A nanobody against a RusA-like resolvase

The starting design was a 121-residue nanobody that sat against a largely helical face of its target, the Holliday junction resolvase RusA-like endonuclease from Treponema. All structures and effects were computed, not measured, with each effect drawn from a comparison of predicted interfaces.

Target sequence: MNYIFTLRGEVPAKKNNRQTLPNKKTIPSKNYQKWHEMALFSLIFQRKSQKLEKPLNQELHIEITLTHGDFRRRDGDNATSSILDTLMDSNIIEDDTWHFCRKITVENLYKKNEPSCTIRITDYK

Starting nanobody: DVQLQESGGGSVQAGGSLTLSCTASGLISSRYPLGWYRQAPGKERELIATILSKSRTEYKDSVQGRFIITRDNTGDNTKSTVTLQMNRLKPEDTAVYYCNTLGRRNYPETWGQGTRVTVSS

Here is the predicted structure of the unmutated complex.
């Protein structure tokens, strides 16, 4: 099988810049929450348009191509958890444990002021 | 539990307009997308428009520019009304139109009963 999803914008790190609430608990940053809401909406539309009705529950290869819009310093795997969590939340994949996500490939590219993300999901061989 | 009720279907001549309405009742967050599907005779149901908020909508290419989806949440999130304004209707827009909650993790998909739209030449 072969599914392709696209997202506009820079993918923020889920674990960085977390907010501390008055009760000392932490939650994701406002930037992540805004991105996640928009990404979730887009992925649900794309999933339904490709007739992917139930989460993929087999062994997968997930290829993530991140196009950065600037040269800010970022860890090369910084966005991976953000993408995997959102794929689960949108019912595209059932789980992100190693039993399902057998191979994860991340490629980092650059296009000035045009950040984006492409996600290709194929069967793991 | 969310319940969906469509209304506004009917017959119209090509080039005309119709407005469909969907009332979603039950506990609905304004953060959950709602959408419209249609099923023409002998064809599979197809997703044609989705809405999360006033500024977040998506359309299938075949209806882009002709159909406008809008959403109004009233009260304390116990009711949501989604409207599909259909303009410049064509005979190929003839279908049963369904409102839908689109499904996501922990929030199962819910369908309305459908409303029939007939567009004559």

Residues are numbered sequentially along each chain, not by an antibody scheme. At the center of the interface, the target's F41 and F45 were surrounded by the nanobody's P33 in CDR1, L47 in the framework, and T50, L52 and E58 in CDR2. CDR3 covered the neighboring target residues L40 and I44. Around this core, the nanobody's R31, E44, R105 and E109 formed salt bridges with the target's E37, K51, D89 and K48, respectively. Each mutant was made from, and compared with, the best design so far, called the template.

The mutation E109Q removed the charge from a CDR3 glutamate that paired with the target's K48 but also lay near its negatively charged E53. The mutant scored far below the template and could not be placed reliably on the target. The salt bridge was probably worth more than any relief from repulsion.

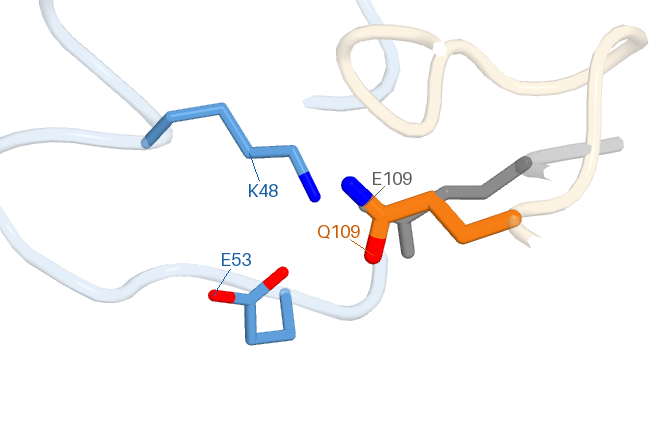
E109Q laid onto the template's pose, with the old side chain in gray, the new one in orange, and target residues K48 and E53 in blue. Each close-up shows one of several predicted models, with close polar atoms joined by dashes; a bond that most other predictions lack is treated as absent in the text.

In CDR2, T50L replaced a threonine that rested against the target's F41 and F45. Predicted affinity decreased sharply, and no dependable binding mode emerged. Although leucine generally suits aromatic neighbors, it may have been too large for this space.

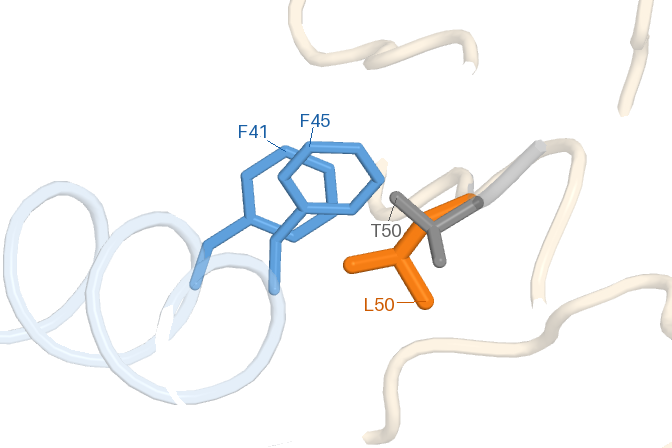
T50L beside the target's F41 and F45.

The adjacent mutation I51L moved the branch point of a side chain that only grazed the target's F41. This mutant ranked much lower, with its placement uncertain. So slight a contact does not explain the loss, though the isoleucine may have supported the shape of CDR2.

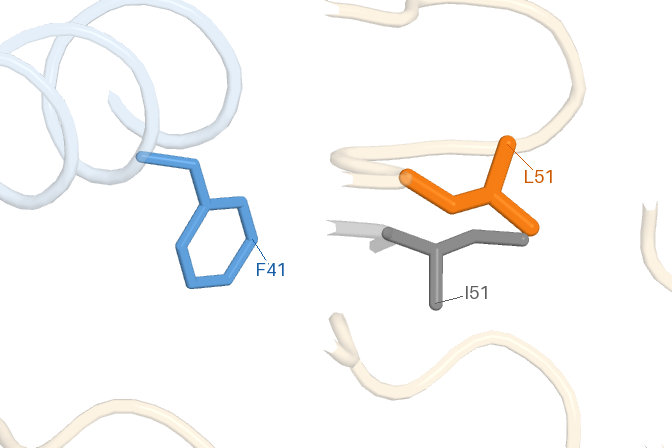
I51L with the target's F41.

G103D put an aspartate in place of a CDR3 glycine whose backbone was hydrogen-bonded to the target's R47. It was predicted to weaken binding severely. No convincing complex formed, suggesting that any attraction to the arginine could not offset the cost of fitting a side chain here.

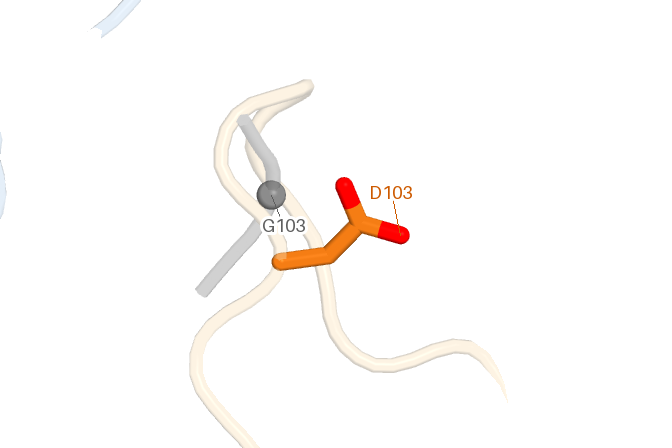
The G103D site in CDR3.

T50I introduced isoleucine, which is beta-branched like threonine, at the contact with the target's F41 and F45. The mutant scored below the template, and its orientation was unreliable. The loss was smaller than with leucine, so branching may have helped, but the position seemed to prefer threonine's size or hydroxyl group.

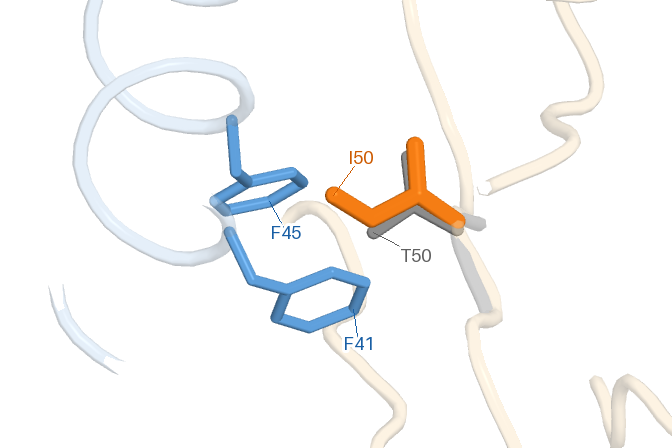
T50I beside the target's F41 and F45.

With G103L, the glycine bonded to the target's R47 became a bulky, nonpolar residue. Predicted affinity decreased greatly, leaving no well-defined interface. Since aspartate had fared similarly, crowding or backbone strain was a likelier cause than charge.

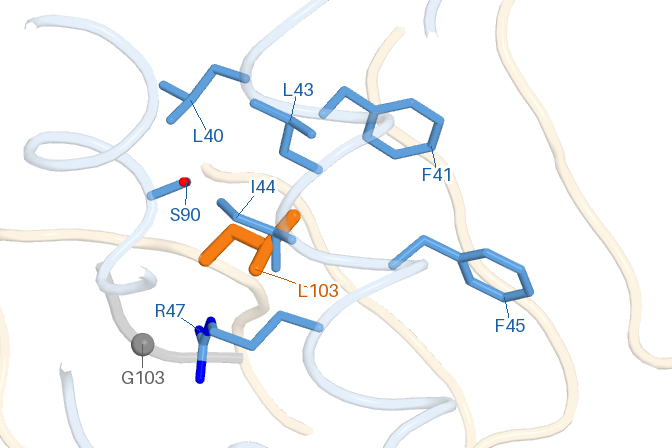
G103L laid onto the template's pose, among target residues including L40, I44 and R47.

L102A shortened a CDR3 leucine that lay against the target's I44 and K48 and made a backbone hydrogen bond to its R47. The mutation was predicted to diminish binding substantially, and the new contacts could not be trusted. Alanine retains the same backbone groups, so lost hydrophobic packing was the probable cause.

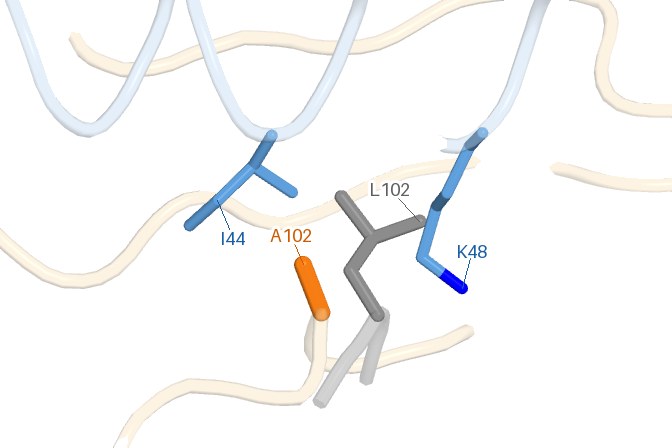
L102A with the target's I44 and K48.

E109K reversed the charge of the glutamate near the target's K48 and E53. The mutant ranked far lower and had no credible docked position. Lysine could in principle have paired with E53, but both mutations at this site pointed to a need for an acidic partner for K48.

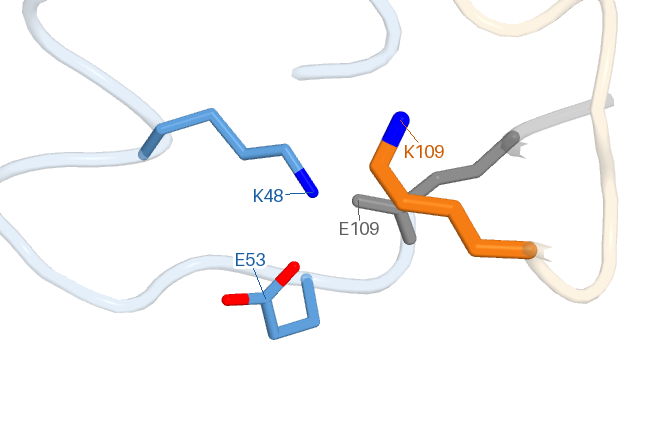
E109K laid onto the template's pose, near the target's K48 and E53.

G103S added only a small polar side chain where the backbone met the target's R47. It scored far below the template, again without a reliable arrangement. Three chemically different replacements had now cost heavily, which suggested that the loop needed glycine's small size or its unusual range of backbone angles.

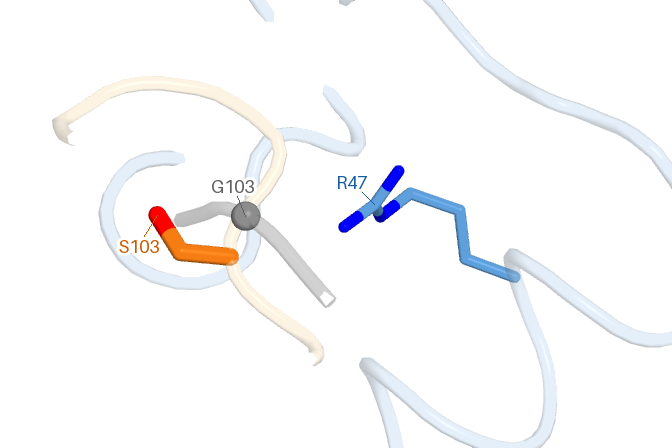
G103S laid onto the template's pose, with the target's R47.

The template was still the starting design when P33I replaced the CDR1 proline touching the target's F41. This mutation was predicted to strengthen binding, and the mutant became the template. I33 reached both F41 and I44, probably covering the hydrophobic patch more fully. Elsewhere, the nanobody's R56 took over from R31 in the salt bridge to the target's E37, and L102 lost its backbone hydrogen bond to the target's R47.

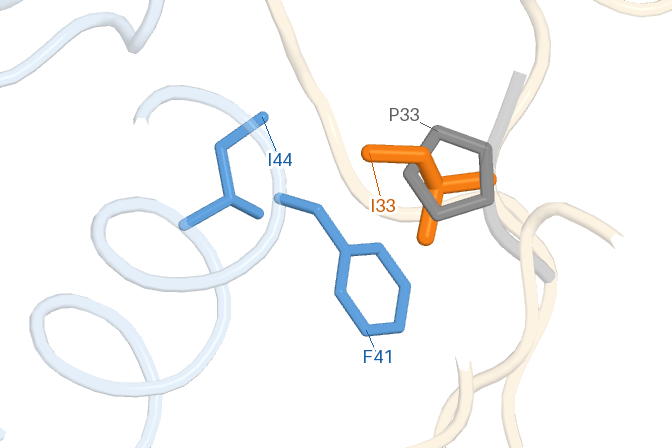
P33I with the target's F41 and I44.

R56L exchanged that CDR2 arginine, which paired with the target's E37 and leaned on its M38 and F41, for leucine. Predicted affinity increased, and the mutation joined P33I in the template. L56 gave up the salt bridge but packed against all three residues. A compact nonpolar side chain apparently suited the methionine and phenylalanine better than a long, charged one.

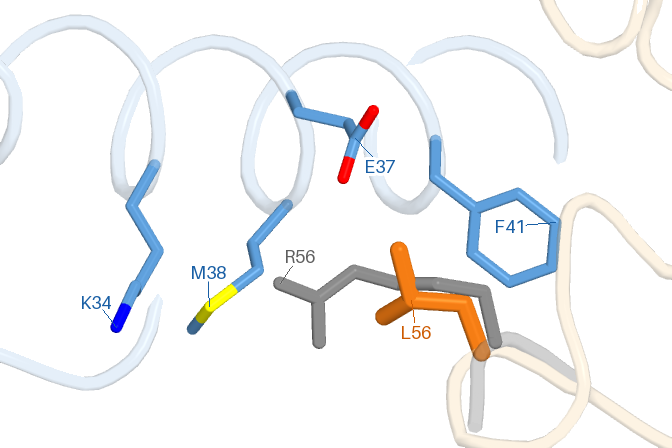
R56L facing the target's K34, E37, M38 and F41.

Nearby, L52F enlarged a CDR2 leucine in contact with the target's E37 and F41. The mutant ranked much lower and was set aside. F52 touched the same two residues, while the framework's R45 lost its backbone hydrogen bond to the target's K51. The ring may have shifted the nanobody without gaining any new partner.

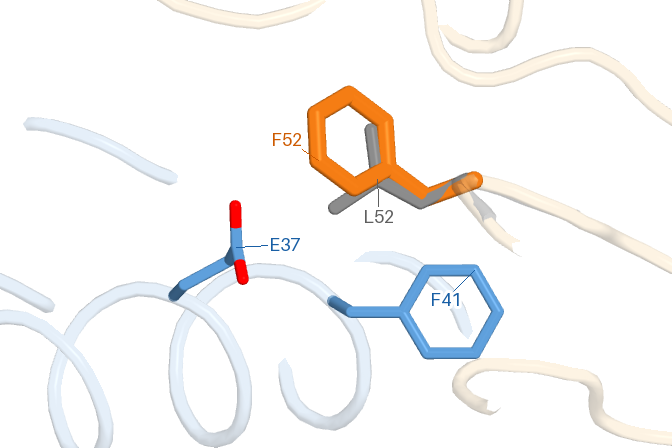
L52F with the target's E37 and F41.

In CDR3, R104G removed a side chain that lay across the target's L40 and I44 in the template. It was predicted to weaken binding greatly. G104 made a backbone hydrogen bond to the target's N91, while the neighboring R105 lost its own. The packing against L40 and I44 disappeared, suggesting that the arginine's nonpolar stem had provided useful cover.

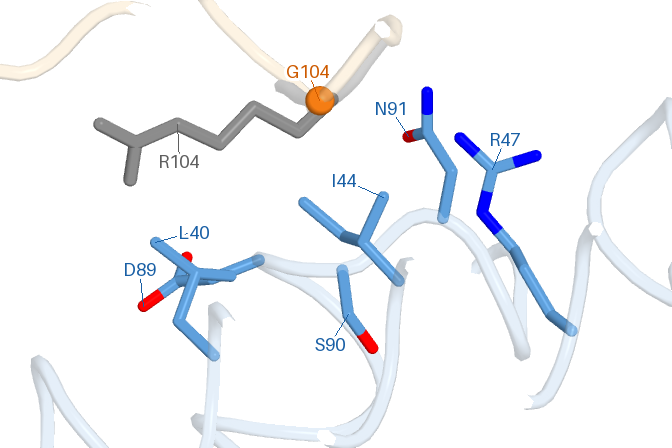
R104G among target residues including L40, I44 and N91.

R104Y instead gave the same position over the target's L40 and I44 an aromatic ring. The mutation was predicted to boost binding and was carried into the template. Y104 kept both contacts and added one with the target's S90, probably because the ring offered a broader packing surface. The bond from the nanobody's R105 to the target's N91 was lost here too, so that loss alone was unlikely to explain the glycine result.

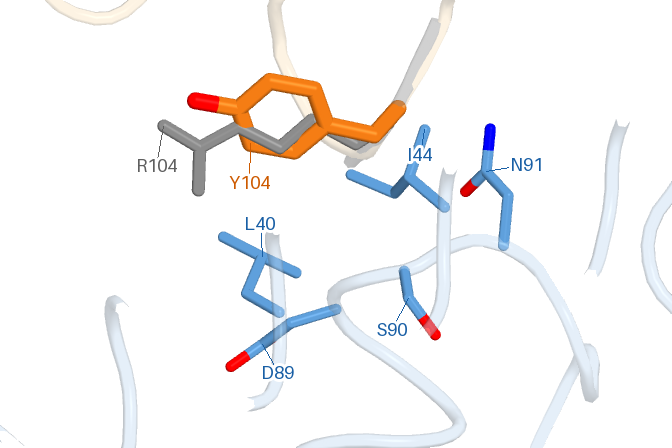
R104Y among target residues including L40, I44 and S90.

Y104N replaced the tyrosine spanning the target's L40, I44 and S90 with a small amide. The mutant scored below the template, so tyrosine stayed. Of those three contacts, N104 kept only I44. It gained a backbone hydrogen bond to the target's N91, and the nanobody's R105 picked up a contact with the target's M88, but these apparently did not make up for the ring.

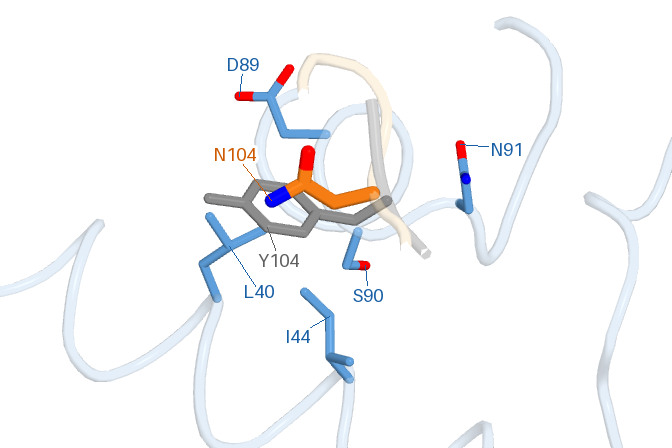
Y104N among target residues including L40, I44, S90 and N91.

The best design overall carried P33I, R56L and R104Y. It ranked far higher than the starting nanobody, and its interface was predicted with confidence.

Final nanobody: DVQLQESGGGSVQAGGSLTLSCTASGLISSRYILGWYRQAPGKERELIATILSKSLTEYKDSVQGRFIITRDNTGDNTKSTVTLQMNRLKPEDTAVYYCNTLGYRNYPETWGQGTRVTVSS

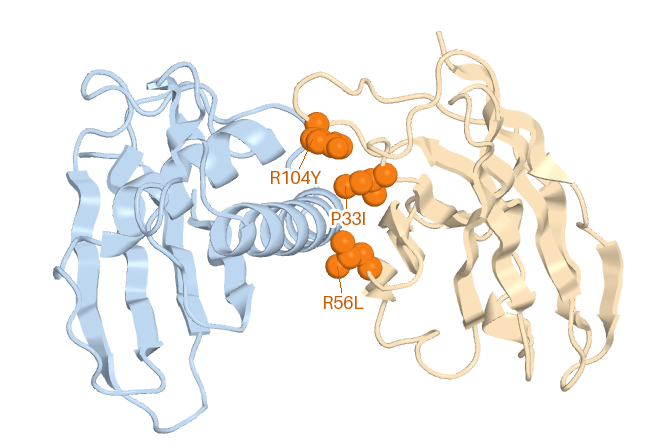
The final complex, with the target in pale blue, the nanobody in pale orange, and the side chains changed by P33I, R56L and R104Y as orange spheres.

For this target, the predictions favored a binder that covered the exposed nonpolar residues of the helix, M38, L40, F41, I44 and F45, with side chains of well-matched size. On the nanobody, that meant isoleucine at 33, leucine at 56 and 102, and a broad side chain such as tyrosine at 104. They also favored an acidic residue at 109 opposite the target's K48. The salt bridges from the nanobody's E44 and R105 to the target's K51 and D89 persisted, although no mutation tested them.

Greater bulk or hydrophobicity was not favored everywhere. Near the target's phenylalanines, the nanobody's T50 and L52 were preferred to larger replacements, and I51 to its isomer leucine. The other changes to avoid, by these predictions, were adding a side chain at G103, trimming the side chains at 102 or 104, and neutralizing or reversing the charge at 109.